An aspartate sits at the start of a helix, just past a histidine and a tyrosine, and puts a negative charge amid the aromatic and aliphatic side chains of this binding site. It belongs to the target, a response regulatory domain-containing protein from unclassified Spirochaetota.

Target sequence: MGAGIRINSEAVREEERAVPKVLIVDDDKDLLVGQKAFLEKRGYQVETASSAGEGLKRLESFTPDLILADLMMEHYDTGFVFCKKVKDDPRMAAVPIIMQTSAPKELGFTLEAYNERARKWMKVDEILTKPVPLEDLVGKIEQHLAR

The starting design is a helical minibinder of 68 residues: SEELVEEIMRESPIARQITILFEALYLFQGFSIEETVRRLRKFIEKMSDEHKDEAFETLEELAEILRQ

This is the structural model for those sequences.
Amino acid sequence: MGAGIRINSEAVREEERAVPKVLIVDDDKDLLVGQKAFLEKRGYQVETASSAGEGLKRLESFTPDLILADLMMEHYDTGFVFCKKVKDDPRMAAVPIIMQTSAPKELGFTLEAYNERARKWMKVDEILTKPVPLEDLVGKIEQHLAR
Amino acid sequence: SEELVEEIMRESPIARQITILFEALYLFQGFSIEETVRRLRKFIEKMSDEHKDEAFETLEELAEILRQ
Repeated sequence: MGAGIRINSEAVREEERAVPKVLIVDDDKDLLVGQKAFLEKRGYQVETASSAGEGLKRLESFTPDLILADLMMEHYDTGFVFCKKVKDDPRMAAVPIIMQTSAPKELGFTLEAYNERARKWMKVDEILTKPVPLEDLVGKIEQHLAR
Repeated sequence: SEELVEEIMRESPIARQITILFEALYLFQGFSIEETVRRLRKFIEKMSDEHKDEAFETLEELAEILRQ
């Protein structure tokens, strides 16, 4: 008669609530709305910025686990400048950056021709050609958050 | 020379951006030097005004190196 109640150890392993935090920086407001909504439904905490300046300001009070950034925002050089500023900040230098860009379609080259060298020189972790299907985007985010 | 190209790549985000795009178009996609230059001039016209001069100078330097 000493049968104690068996406690389910899985119920005791409550999630530590490491909610993944994402910052999306893009001057396309429809993209921001759509990607934020999709990621929030999947349990992400999402902040958005519609310009590089707003993005840098967000980073003063929001430390994301990953950044989605547009290459060609207000000006065609804005994404490069933004990424450099983020990587030069010691607090953010280890944060993965996924670049979303229309440059391959605008200039007429394939992402394969661009990706490896561009990632090295911009110090970004991934470059995706817009439009990015939302399920593919989540897959890439998970890949880079898993280390 | 290769040393000059590497120095351009290390010095500036703008020069780095133009060099990477030049390589993508010319080296990997196979456009001619002149077609690469034409496409990148259109790209540079959409950059911020404060960076245009450096971007155009980088483009001309890369094209000159490759034309000899």

The aspartate is target D77. The binder's second helix runs from there across target F80, W121, Y114 and F109, while its third helix and the following loop cover target L107, M72, Y76 and H75. Every structure here is modelled, and every effect on binding comes from a computed assessment of the interface, with nothing measured. Each variant mutates the parent sequence, meaning the best binder design up to that point.

L21N replaces a leucine on the second helix that lies against target L107, F109 and Y114. The variant scores above the starting design and becomes the parent sequence. The asparagine still touches target L107 and forms a hydrogen bond to target Y114. A tyrosine offers a polar hydroxyl as well as a ring, which probably explains why a small amide suits this otherwise greasy patch.

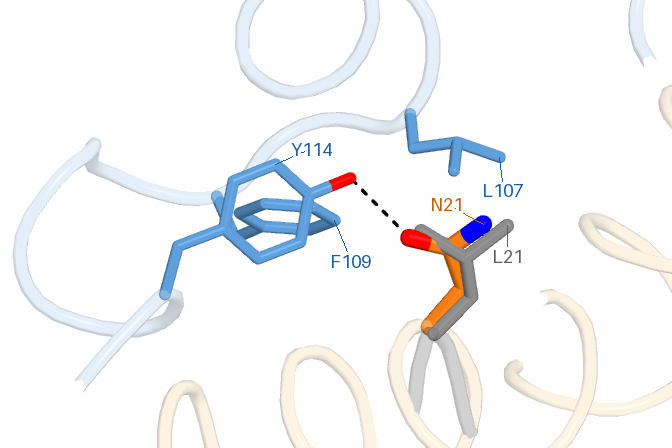
L21N beside target L107, F109 and Y114, with the old side chain in gray, the new one in orange and target residues in blue. The close-ups each come from a single predicted structure, whose polar contacts are dashed; the discussion ignores those that don't recur across predictions.

S48A alters a loop serine that touches target H75 and hydrogen-bonds to target D77 through both backbone and side chain. It scores below the parent sequence, and the model cannot place the binder reliably. Alanine lacks the hydroxyl, so the likely cost is the side-chain bond to the aspartate.

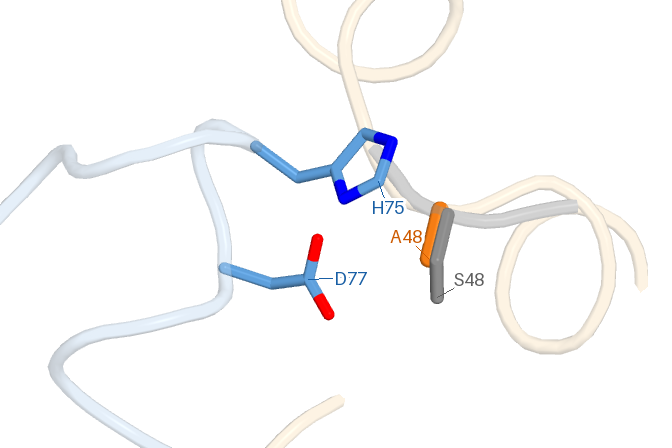
S48A with target H75 and D77.

F28Y adds a hydroxyl to a ring that rests on target A113, near the end of the binder's second helix. This variant scores about level with the parent sequence and is not kept. Tyrosine makes the same contact, and its hydroxyl apparently finds nothing useful to do.

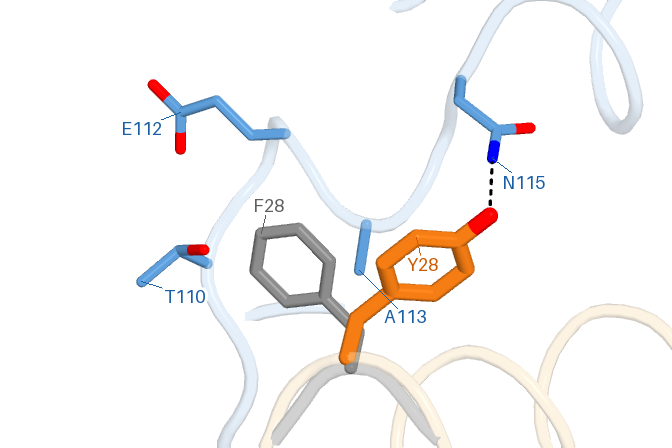
F28Y near target T110, E112, A113 and N115.

On the third helix, F43V shrinks a phenylalanine nestled among target M72, Y76 and L107. The result scores far below the parent sequence, with no dependable arrangement of the complex. A short, branched valine probably cannot span these hydrophobic side chains, and it is also less comfortable in a helix.

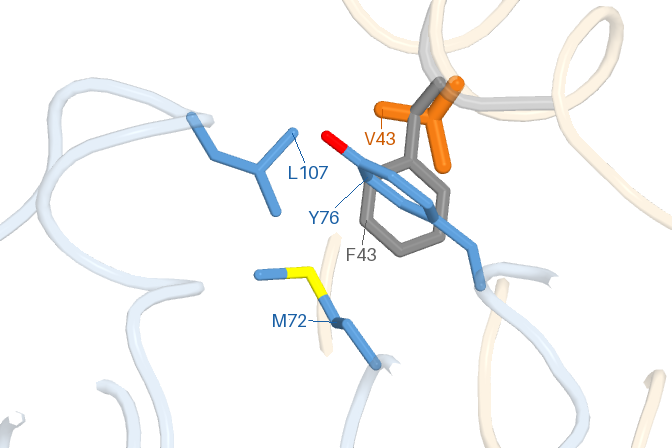
F43V among target M72, Y76 and L107.

Q17R+F31L+S48P changes several parts of the interface. Binder Q17 hydrogen-bonds to the backbone of target Y76 and leans on target F80, binder F31 grazes target G108, and binder S48 holds target H75 and D77. Together the mutations score far below the parent sequence and leave the binding mode uncertain. Proline has neither serine's hydroxyl nor its backbone NH, and arginine is longer than glutamine, but the blame cannot be assigned to any one change.

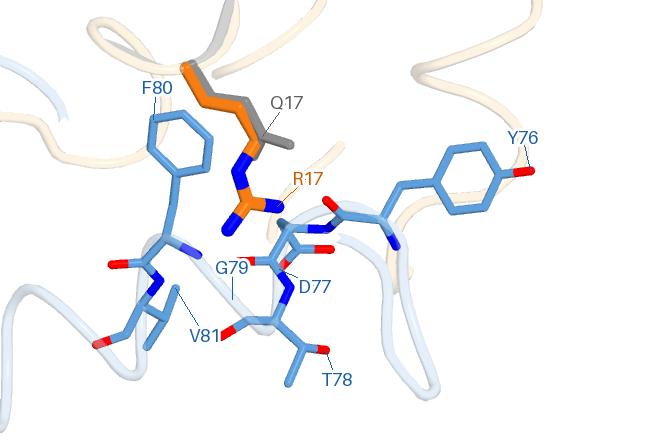
Q17R, with the variant laid onto the parent's pose, beside target Y76, D77 and F80.

Q17K changes only the glutamine that reaches target Y76 and F80. It scores far below the parent sequence, and no trustworthy pose emerges. Although target D77 is nearby, a positive charge seems a poor substitute for a neutral amide that can both donate and accept hydrogen bonds at the target's backbone.

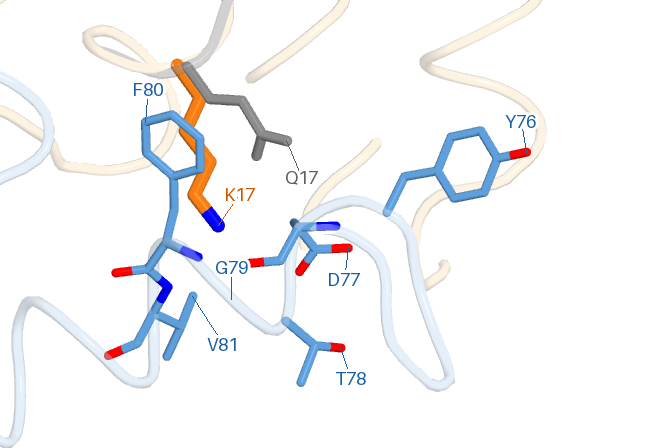
Q17K, superimposed on the parent's pose, with target Y76, D77 and F80.

R39E reverses the charge of a third-helix arginine that hydrogen-bonds to the backbone of target L107. The variant scores roughly even with the parent sequence, which stays in place. Glutamate makes no lasting contact, binder L25 and L40 leave target L107, and binder Q29 loses its bond to target T110. The contacts do not explain why these losses cost so little.

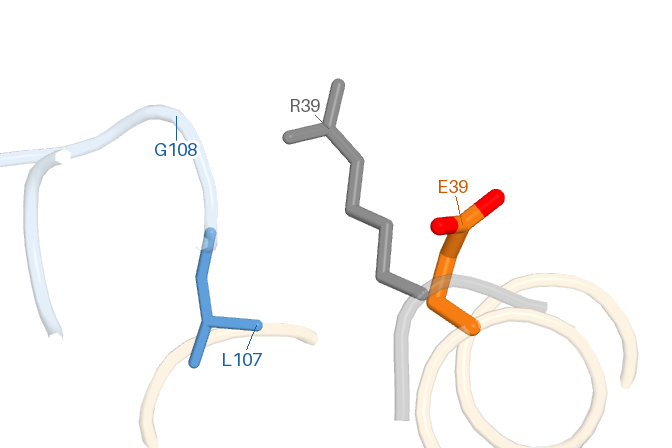
R39E beside target L107 and G108.

I14Y puts an aromatic ring early in the second helix, where isoleucine sits against target D77. This scores far below the parent sequence. The binder's placement becomes unreliable, perhaps because tyrosine is too bulky to fit beside the aspartate and its hydrogen-bond partners.

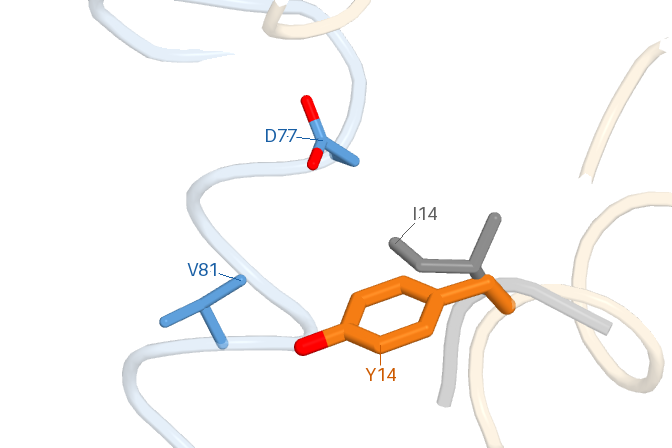
I14Y with target D77 and V81.

I20L rearranges a binder side chain surrounded by target F80, Y114, A118, W121 and M122. It scores above the parent sequence and is carried forward with L21N. Leucine keeps most of these neighbours, trading target M122 for target R117. Since the two residues are isomers, the gain plausibly comes from shape or from leucine's greater preference for helices.

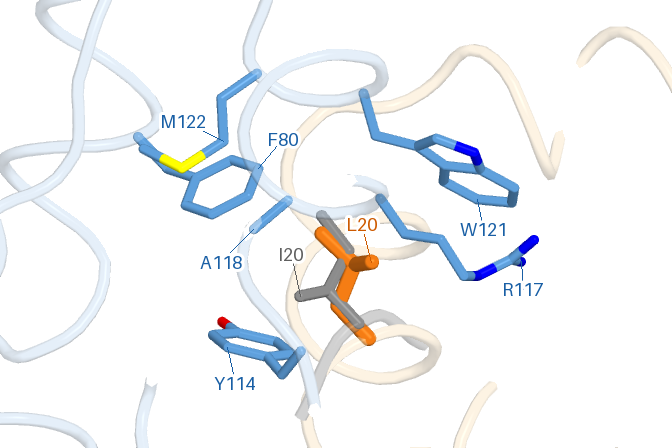
I20L among target F80, Y114, R117, A118, W121 and M122.

F28G removes the ring that rests on target A113. The variant scores about the same as the parent sequence and is set aside. Glycine only brushes that alanine, suggesting that the ring contributes little in this background.

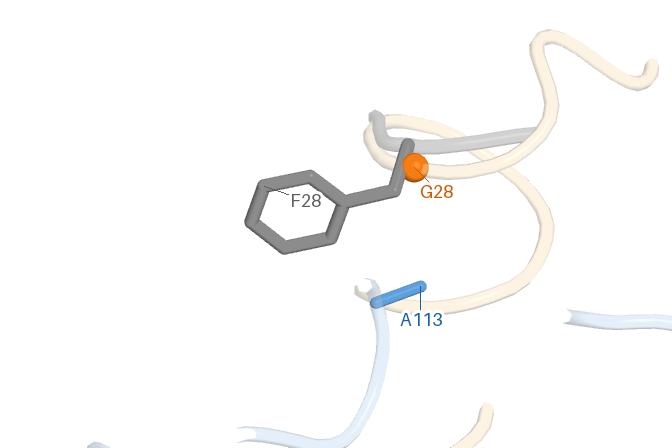
F28G opposite target A113.

N21I puts a hydrophobic residue where asparagine touches target L107 and bonds to target Y114. It scores below the parent sequence. Isoleucine retains the contact with the leucine but cannot bond to the tyrosine. Asparagine has now outscored both leucine and isoleucine, supporting the idea that the hydrogen bond matters.

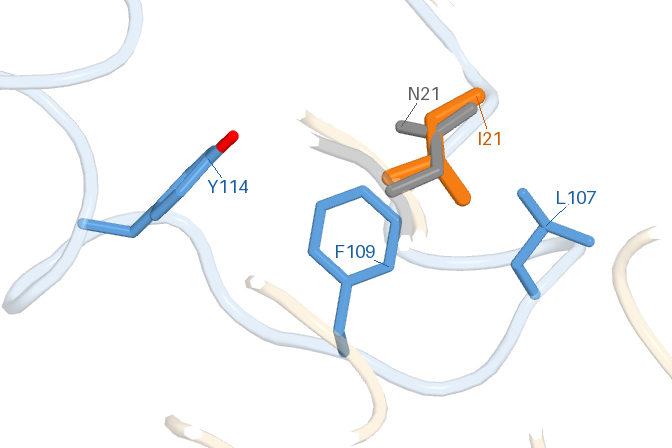
N21I with target L107, F109 and Y114.

I14N+Q17W+A24I runs along the second helix, where binder I14 meets target D77, binder Q17 meets target Y76 and F80, and binder A24 meets target F109. The combination scores far below the parent sequence and gives no convincing complex. Replacing glutamine with a bulky tryptophan is a reasonable suspect, though the other mutations may contribute.

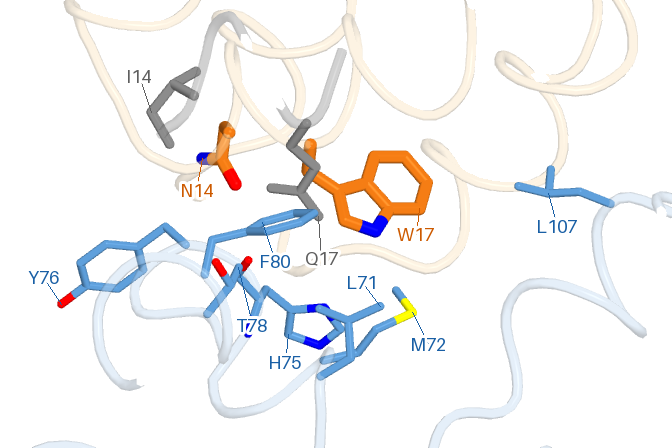
Q17W and I14N near target M72, H75, Y76, F80 and L107.

In E2R+P13V+D53E, only the proline has steady contacts beforehand, lying against target F80 and K84 at the start of the binder's second helix. This variant scores far above the parent sequence, and all three mutations are kept. Valine adds target V81 to the proline's contacts. Binder R2 lies near the like-charged target R117, while binder E53 has no steady partner on the target. Elsewhere, binder E6 and R10 settle against target W121 as binder R16 loses its hydrogen bond to that residue's backbone. Better packing by valine and a shift of the first helix could explain the gain, but no mutation was tested alone.

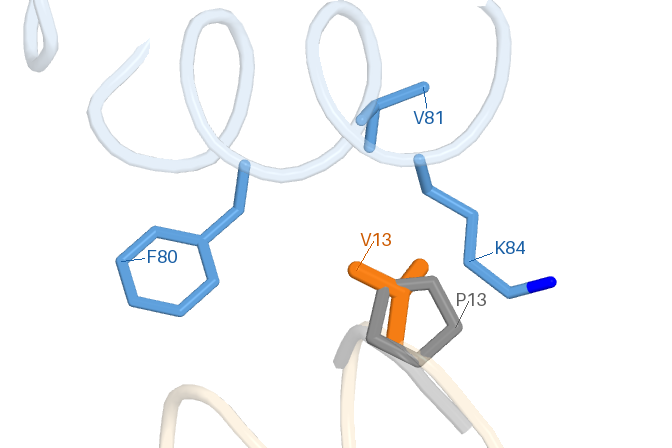
P13V against target F80, V81 and K84.

R39A truncates the arginine that now both touches target L107 and bonds to its backbone. The variant scores below the new parent sequence. Alanine has no steady contact, and binder E6 and R10 come away from target W121. Because glutamate lost the same bond with little cost in an earlier parent, that bond alone is an incomplete explanation, and the background may matter.

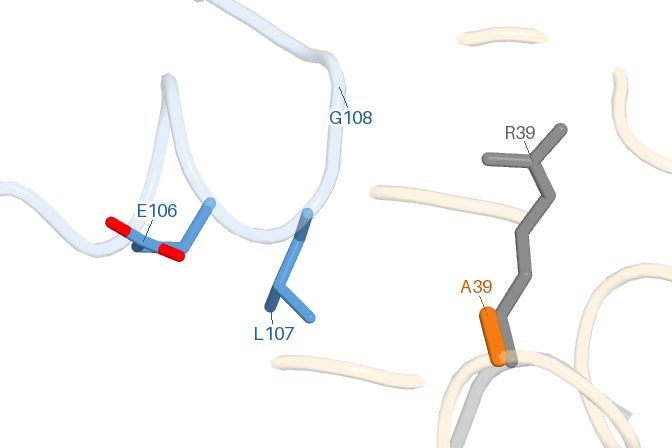
R39A beside target E106, L107 and G108.

L25V+Q29N+S48H alters a leucine on target F109, a glutamine bonded to target G108 and T110, and the serine at target H75 and D77. It scores far below the parent sequence. Valine moves to target L107, and asparagine keeps the bond to target G108 but loses target T110. Histidine bonds to target H75 and D77, while binder V13 leaves target V81 and binder R39 loses its bond to target L107. The causes cannot be separated, but plausible local bonds evidently do not guarantee a better interface.

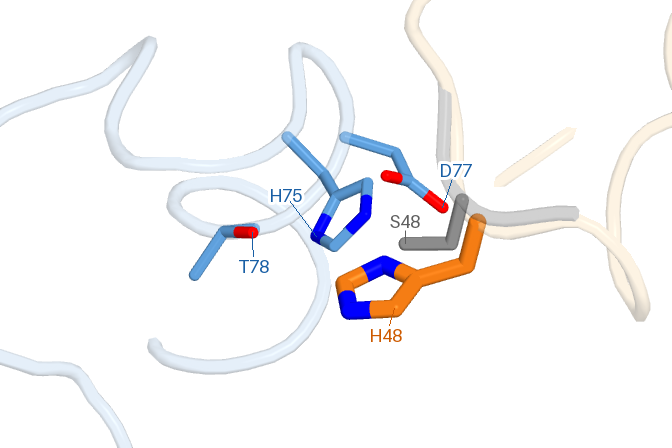
S48H with target H75, D77 and T78.

F28V replaces the ring that, in this parent, lies over target E112 and A113. The variant scores below the parent sequence. Valine touches only the alanine, and binder L20 shifts from target F80 toward target M122. Glycine was tolerated earlier, so lost bulk alone is an unlikely cause. Valine's branching close to the backbone or the changed background may be responsible.

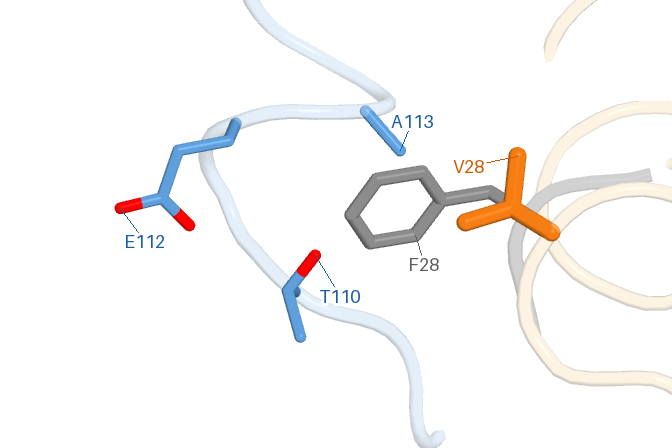
F28V near target T110, E112 and A113.

F43L substitutes leucine for the ring that now contacts target M72, Y76, L107 and F109. This scores below the parent sequence. Leucine reaches target Y76 and L107 but misses the methionine and phenylalanine. Together with the valine result, this suggests that the pocket needs the breadth of an aromatic ring.

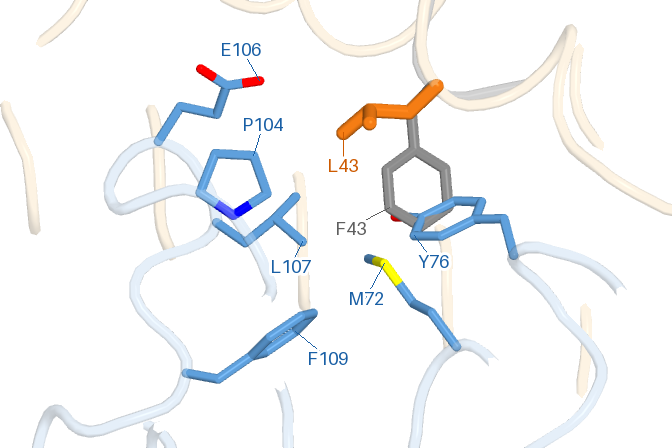
F43L among target M72, Y76, L107 and F109.

M9L+Q17F+N21D changes a methionine on target W121, the glutamine at target Y76, D77 and F80, and the asparagine at target F109 and Y114. The variant scores far below the parent sequence, and its docking is unresolved. Phenylalanine cannot make glutamine's hydrogen bond, and aspartate brings a charge to a largely nonpolar patch. Either could hurt, and a cost from M9L cannot be excluded.

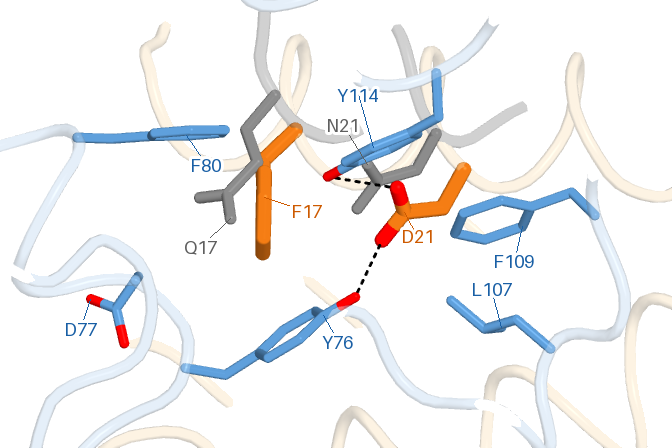
Q17F and N21D with target Y76, D77, F80, L107, F109 and Y114.

V13L lengthens the valine that sits against target F80, V81 and K84. It scores far below the parent sequence. Leucine touches the same residues, but binder R10 leaves target W121 and binder Q29 loses its bond to target G108. The local contacts do not explain so large a drop, though the longer side chain may nudge the whole binder out of position.

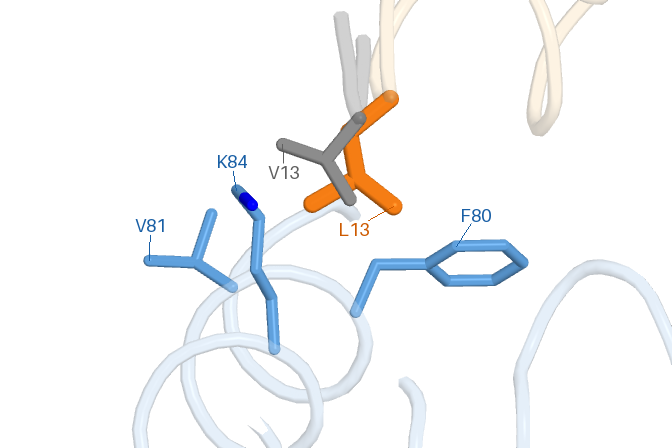
V13L against target F80, V81 and K84.

The best design overall carries E2R+P13V+I20L+L21N+D53E. It scores far above the starting design, and its interface is predicted with moderate confidence.

Final sequence: SRELVEEIMRESVIARQITLNFEALYLFQGFSIEETVRRLRKFIEKMSDEHKEEAFETLEELAEILRQ

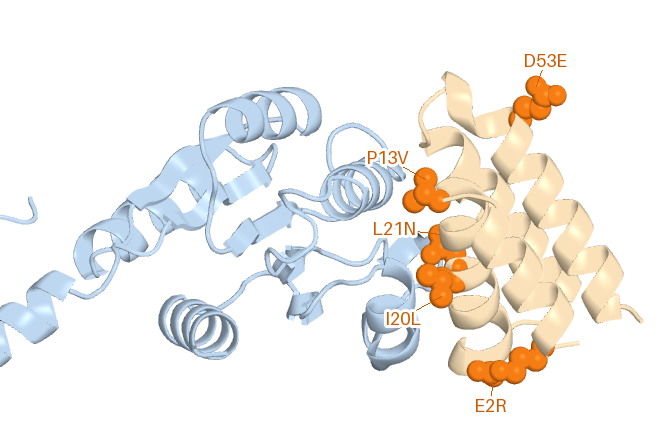
The final complex, with the target in pale blue, the binder in pale orange and side chains that differ from the start as orange spheres.

The predictions favor a binder that combines closely fitted hydrophobic side chains with neutral hydrogen-bonding ones. For packing, they favor valine at binder position 13 against target F80, V81 and K84, although its gain came together with E2R and D53E. They also favor leucine at 20 between target F80 and W121, and phenylalanine at 43 among target M72, Y76, L107 and F109. For hydrogen bonds, they favor glutamine at 17 for the backbone of target Y76, asparagine at 21 for target Y114, and serine at 48 for target D77.

The changes predicted to weaken binding are extra bulk at binder positions 13 or 14, lysine at 17, a purely hydrophobic residue at 21, a smaller aliphatic residue at 43, and loss of the hydroxyl at 48. Every variant that replaced binder Q17 or S48 scores below its parent, though most carried other mutations too. Binder positions 28 and 39 tolerate some substitutions, but valine at 28 and alanine at 39 are disfavored in the best design, so phenylalanine and arginine remain the safer choices there.